Changing a nanobody against a phage VRR-NUC domain protein

The target is a VRR-NUC domain containing protein from an uncultured Caudovirales phage: MNVKTFKKTYKKSVPKPKNAPESEANQQEIVIKYLRLAYPHALYCASAGGMRTSYLQAIKMKRTGYVKGFPDLFIYEPNQDYHGLAIEMKKEKKGVASPEQKSWQEQLRNRGYASYICKGSEEAIKVIDEYFNS

The starting nanobody, numbered sequentially along the chain as the target is: QVQLVESGGGLVQAGGSLRLSCAASGSTSSILFMGWYRQAPGKQRDFLAVIISDDMIYYADSVKGRFTISRDNAKNTAYLQMNSLKVEDTAVYYCAAAKSGYDDGVYWGQGTQVTVSS

Predicted starting complex, target first:
Amino acid sequence: MNVKTFKKTYKKSVPKPKNAPESEANQQEIVIKYLRLAYPHALYCASAGGMRTSYLQAIKMKRTGYVKGFPDLFIYEPNQDYHGLAIEMKKEKKGVASPEQKSWQEQLRNRGYASYICKGSEEAIKVIDEYFNS
Amino acid sequence: QVQLVESGGGLVQAGGSLRLSCAASGSTSSILFMGWYRQAPGKQRDFLAVIISDDMIYYADSVKGRFTISRDNAKNTAYLQMNSLKVEDTAVYYCAAAKSGYDDGVYWGQGTQVTVSS
């Protein structure tokens, strides 16, 4: 359960049961599993833009169309009000949107998408439930 | 590999209660989600409730307030306490589980019949 602290290790911010991960990636895994269980027909994809990459891979992503700040999770299911739902995942206690992330949210909203910054899996699941049940 | 076995179904009068159990066996240490679904004849399988390993609990609106999901990790068992049962709750009830990590499959039990008589 103890993770050796290195420059690349996520900092744990909340005491949790032995198997309760604290990272944005682990929180996103919870969201994805929930989505599959509760909304099995929903079309979605996660972005790889927040993952660590080599310098050369980062250049390739930019050259092939990645735009900084693109949301972590996009649900391609329209509802009565919106064309789709974008979710930016943040750690429960440290979720501050970057200027690029805020710009993406604003531009998506202006184009008829729902877009949220969610601090932890509980907040994201609530947003997803409201989206599908509104 | 995970195997799920439901129990606790049966015949009950409207207004009554039942408690369903779902025992998991096999590679259970990586189970993150356990949940309950039901399927009435001629209908699609409906989501009812899910419990996640850090005690995050979610219910479908149709059963909120009447059904309670819980989990005993030492026994690798999930429970569904069903109160104030109605005739429209008559269905086959299925347990489901999902693992943490890369495995994106859902494991299903064989189902247990619940019949609510008026």

All structures and binding effects described here are computed predictions, not measurements.

Step 1. Problem: The starting nanobody is the first baseline. Is I to V at position 52, in its CDR2, predicted to be tolerated without loss of affinity? Solution: No, predicted affinity falls sharply, and the baseline stays. The binder's I52 rests against target I30, whereas the valine variant has no reliable pose. Valine is one carbon shorter, which may weaken this hydrophobic contact in the starting arrangement, though that is a small difference for so large a loss.

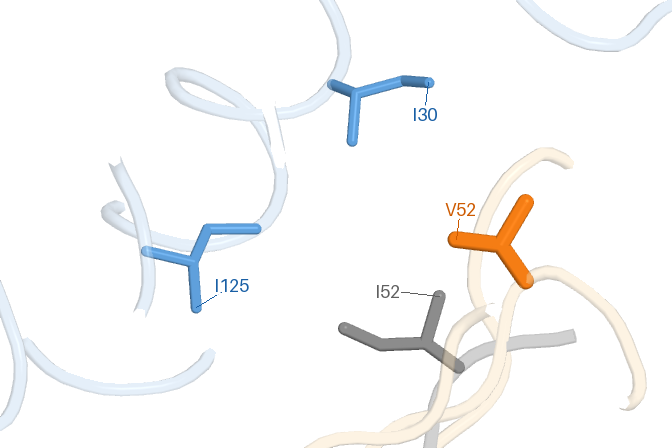
I to V at position 52 near target I30 and I125, with the old side chain gray, the new one orange and target residues blue. Dashes in these pictures mark polar contacts in a single prediction; only those that persist from model to model count as bonds in the text.

Step 2. Problem: If M to H at position 56 in CDR2 were made, with D to E at position 104 and V to R at position 106 in CDR3, would you expect a stronger or weaker binder? Solution: Much weaker in the prediction, so none is kept. In the baseline, binder M56 lies against target S121 and E122, binder D104 forms a salt bridge with target R36, and binder V106 touches target L37. The variant cannot be placed with confidence. A charged arginine seems a poor partner for leucine, but any of the three changes could contribute.

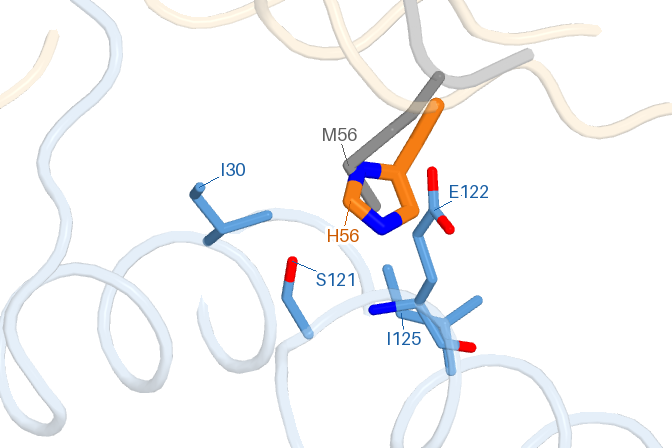
M to H at position 56, laid onto the earlier pose, with target I30, S121, E122 and I125.

Step 3. Problem: Compare the baseline with a variant carrying F to Y at position 33, in CDR1: which is predicted to bind more tightly? Solution: The baseline, by a wide margin, and it stays. The binder's F33 nestles among I30, K33, Y34 and L37 on a target helix. Tyrosine adds only a hydroxyl, yet no dependable pose emerges. This snug, largely hydrophobic site probably has little room or hydrogen-bonding support for a polar tip.

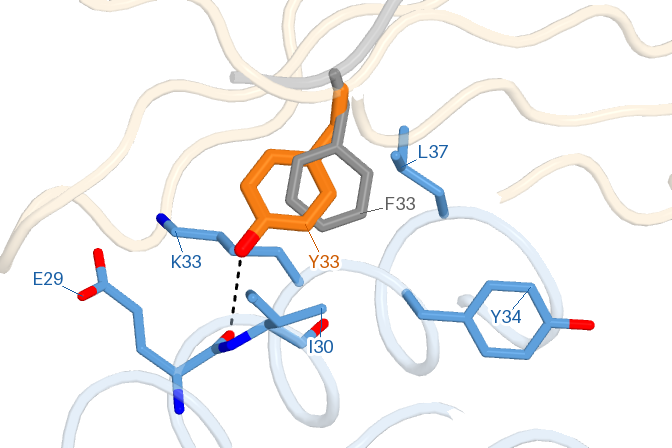
F to Y at position 33, with target E29, I30, K33, Y34 and L37.

Step 4. Problem: Does F to D at position 33 in CDR1, together with Y to F at position 58 in CDR2, weaken predicted binding? Solution: Yes, greatly, and both are dropped. Aspartate puts a small charged group where the F33 ring covered the target helix. Binder Y58, which leans on target Y34 and I125, keeps its ring but loses its hydroxyl. With no trustworthy pose the effects cannot be separated, although step 3 also suggests that position 33 dislikes polarity.

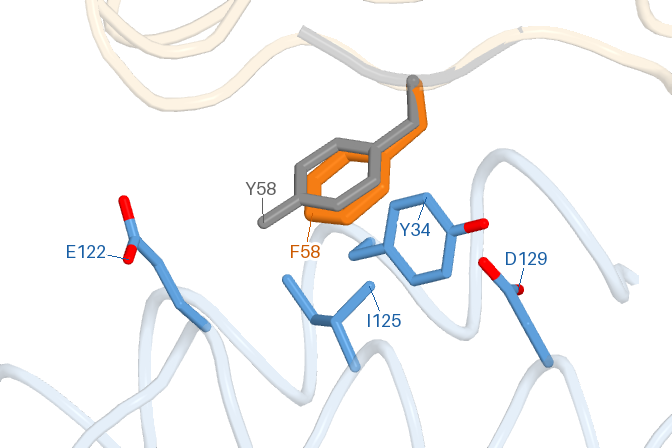
Y to F at position 58, laid onto the earlier pose, with target Y34, E122, I125 and D129.

Step 5. Problem: Tag the variant with L to F at position 32, in CDR1, as better, worse or a tie in predicted binding. Solution: Worse, by a lot, so leucine stays. The binder's L32 only grazes target I30, and the phenylalanine variant has no well-defined placement. So light a contact does not explain the loss. The larger ring might disturb the loop that presents neighbouring F33.

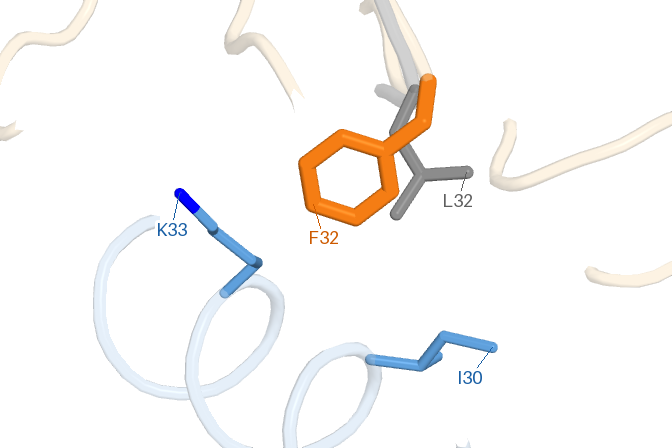
L to F at position 32, laid onto the earlier pose, with target I30 and K33.

Step 6. Problem: Is D to T at position 103, in CDR3, tolerated without loss of predicted affinity? Solution: No, the predicted loss is large, and the baseline holds. Binder D103 hydrogen bonds to target K33 through its backbone, which threonine could in principle also do, yet the variant's pose is uncertain. Aspartate may help shape the loop, or its charge may suit the nearby lysine.

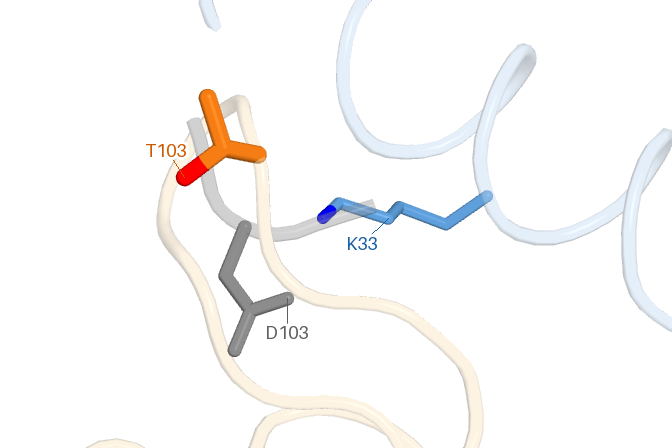
D to T at position 103, laid onto the earlier pose, with target K33.

Step 7. Problem: If A to M at position 98 were made in CDR3, would you expect a stronger or weaker binder? Solution: Stronger, by prediction, and this becomes the baseline. The binder's A98 makes no lasting contact, but M98 reaches target K33 and L37, and the pose shifts. A long, flexible, nonpolar side chain suits both leucine and the hydrocarbon stem of lysine. It probably fills space that alanine leaves empty, extending the patch that binder F33 already covers.

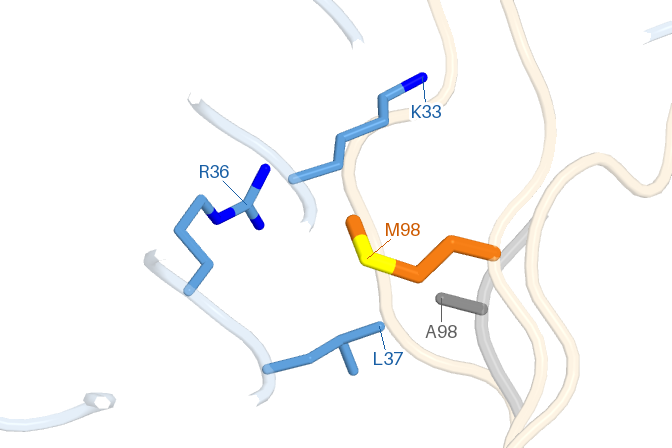
A to M at position 98, with target K33, R36 and L37.

Step 8. Problem: Compare the baseline with a variant carrying M to S at position 56 in CDR2, plus K to L at position 99 and D to E at position 104 in CDR3: which is predicted to bind more tightly? Solution: The baseline, by far, and it is retained. There, binder M56 touches target E122 and the backbone of binder K99 bonds to target K33. Binder D104 holds target R36 by a backbone hydrogen bond and a salt bridge. The variant yields no credible pose, so the contacts cannot say which change, or which combination, is responsible.

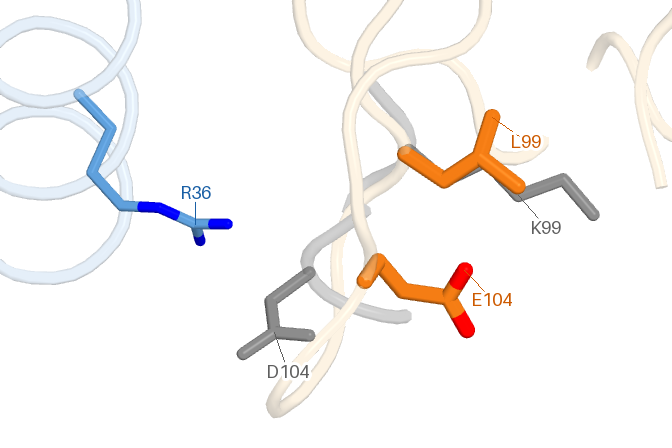
D to E at position 104 and K to L at position 99, laid onto the earlier pose, with target R36.

Step 9. Problem: Does I to A at position 57 in CDR2, with D to E at position 104 and V to I at position 106 in CDR3, weaken predicted binding? Solution: No, it strengthens it, and all three enter the baseline. Binder position 57 has no steady contact before or after. Binder E104 keeps the backbone bond to target R36 but loses the salt bridge, which therefore seems dispensable here. Binder I106 sits against target L37 as valine did, and binder V50 now reaches L37 too. Fuller hydrophobic cover of that leucine is a plausible reason, but no single change can be credited.

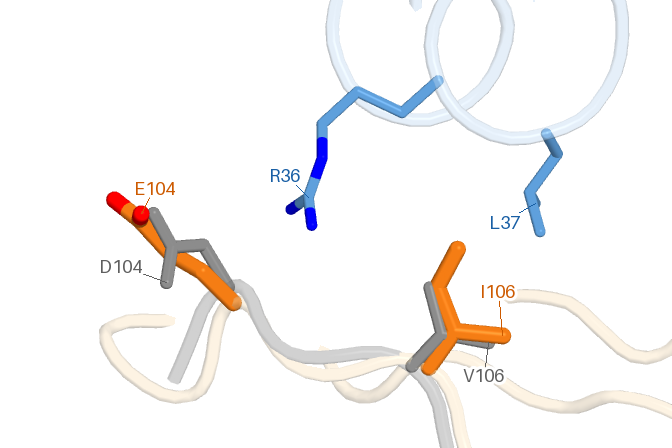
D to E at position 104 and V to I at position 106, with target R36 and L37.

Step 10. Problem: Tag the variant with I to V at position 52 in CDR2 and G to N at position 105 in CDR3 as better, worse or a tie in predicted binding. Solution: Better, and both are carried forward. Binder I52 by now only brushes target E22 and I30, and V52 brushes E22 alone. Position 105 makes no stable contact either way, while binder S53 gains one with target P21. The contacts do not show which change helps. Valine was very costly in step 1, so its effect apparently depends on context, perhaps because position 52 no longer leans on I30.

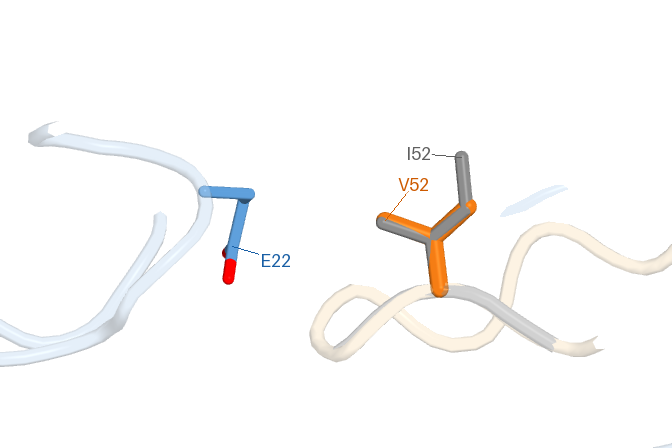
I to V at position 52, with the old binder laid onto the new pose and target E22 shown.

Step 11. Problem: Are M to S at position 56 in CDR2 and E to D at position 104 in CDR3 tolerated without loss of predicted affinity? Solution: Yes, predicted affinity is about unchanged, so the baseline stays. Binder S56 gives up methionine's contact with target E122, while D104 keeps the backbone bond to target R36, which either acid can supply. Binder L32 moves from target E22 to E29, and binder S53 and D54 lose their packing against target P21 and E22 respectively. These contacts appear to be adjustable.

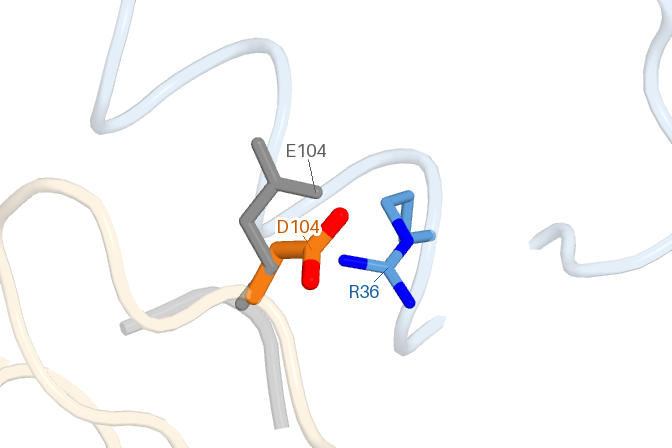
E to D at position 104, with target R36.

Step 12. Problem: If D to N at position 54 and M to S at position 56 were made in CDR2, would you expect a stronger or weaker binder? Solution: Neither; the prediction is comparable, and the pair is not adopted. Binder D54 sits close to the like charges of target E22 and E122. Neutral N54 removes that repulsion and hydrogen bonds to E22 while still resting against it. Binder S56 again lets go of E122, and L32 trades target E22 for E29. More agreeable local chemistry brings no evident net gain.

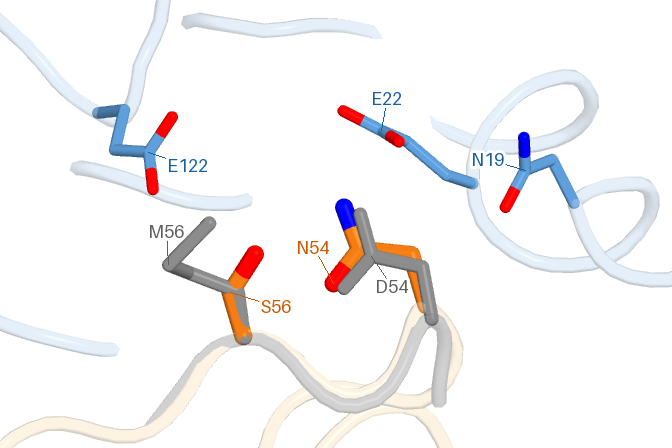
D to N at position 54 and M to S at position 56, with the old binder laid onto the new pose and target N19, E22 and E122 shown.

Step 13. Problem: Compare the baseline with a variant carrying D to N at position 54 and M to S at position 56 in CDR2, plus K to L at position 99 in CDR3: which is predicted to bind more tightly? Solution: Neither; they look equivalent, and the baseline remains. The pose shifts, leaving binder N54 and S56 without steady contacts. Binder L32 and S53 withdraw from target P21, E22 and A25, while L32 meets target E29 and binder V52 meets target I30. Binder L99 preserves the bond to target K33, presumably because it comes from the backbone.

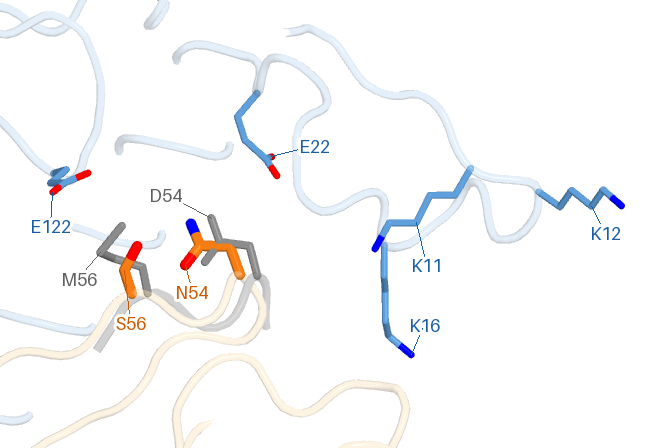
D to N at position 54 and M to S at position 56, with target K11, K12, K16, E22 and E122.

Step 14. Problem: Does S to N at position 30 in CDR1, with M to S at position 56 in CDR2 and K to L at position 99 in CDR3, weaken predicted binding? Solution: No, it looks unaffected, and the baseline is kept. Binder N30 loses serine's faint touch on target P21, S56 leaves target E122, and L99 retains the backbone bond to target K33. The pose shifts, with binder L32 and S53 rearranging as in step 13. The changes at 56 and 99 both belonged to the heavy loss in step 8, so the present baseline may be more forgiving.

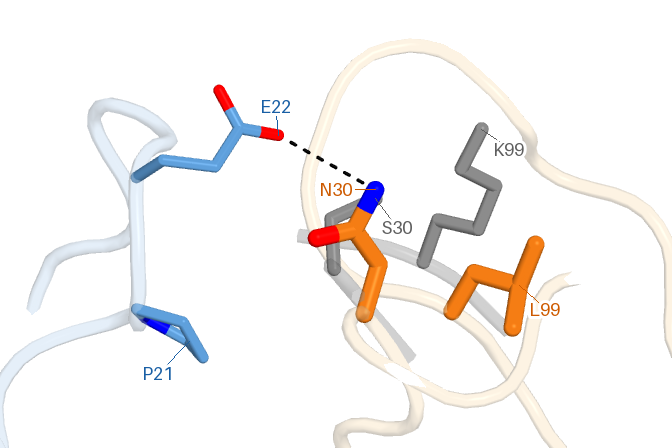
K to L at position 99 and S to N at position 30, with target P21 and E22.

Step 15. Problem: Tag the variant with only M to S at position 56, in CDR2, as better, worse or a tie in predicted binding. Solution: A tie, so methionine stays. The contact with target E122 disappears, binder L32 exchanges target E22 and A25 for E29, and binder S53 loses its hydrogen bond to the backbone of E22. Tested alone, the methionine seems to add little to this baseline. The result also suggests that this change drives the recurring movement of L32.

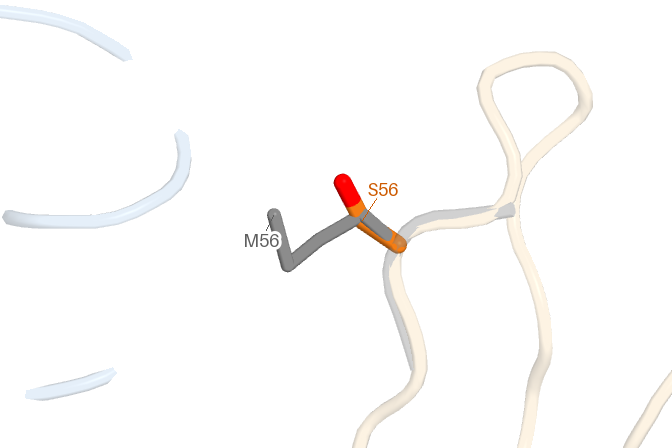
M to S at position 56, with the old binder laid onto the new pose and no target residue close enough to draw.

Step 16. Problem: Is S to D at position 29, in CDR1, tolerated without loss of predicted affinity? Solution: Yes, with predicted affinity much the same, and the baseline stands. Binder S29 skims target N19 and P21, and D29 skims only P21. At the rim of the interface, the new charge can probably stay in water, neither helping nor hindering.

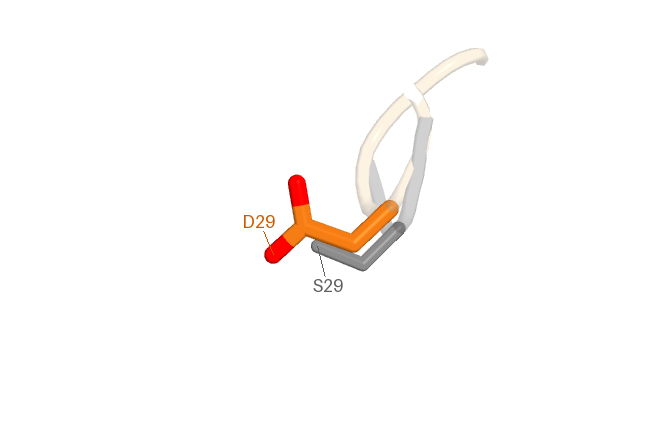
S to D at position 29, with no target residue close enough to draw.

The best design overall is the baseline from step 10: QVQLVESGGGLVQAGGSLRLSCAASGSTSSILFMGWYRQAPGKQRDFLAVIVSDDMAYYADSVKGRFTISRDNAKNTAYLQMNSLKVEDTAVYYCAAMKSGYDENIYWGQGTQVTVSS

It carries I to V at position 52, I to A at 57, A to M at 98, D to E at 104, G to N at 105 and V to I at 106. It is predicted to bind far better than the start, with a confidently modelled interface.

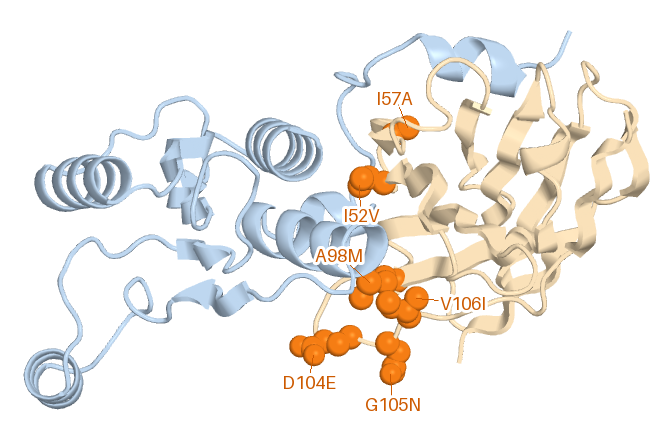
The whole final complex, with the target pale blue, the binder pale orange and side chains that differ from the start as orange spheres.

The predictions favor hydrophobic cover of the target's helical surface at I30, K33, Y34, L37 and A38. On the binder, that means phenylalanine at 33 and methionine at 98, the only change shown to help by itself. Aliphatic V50 and I106 and framework F47 and Y37 surround them, with Y37 also hydrogen bonding to the backbone of target L37. Binder Y58 lays its ring against target Y34 and I125.

The favored CDR3 bonds through its backbone, with positions 99 and 101 reaching target K33 and position 104 reaching target R36. In the final setting, lysine or leucine serves at 99 and either acid at 104. Binder positions 29, 30, 54 and 56 accept the small polar replacements tried, and contacts around target P21, E22 and E122 look negotiable.

The predictions argue against polar groups at binder position 33, phenylalanine at 32 and threonine at 103, and less clearly against arginine at 106, which was never tested alone. All of these were tried only on the starting design, and position 52 shows that a change can fare differently once the rest of the binder has changed.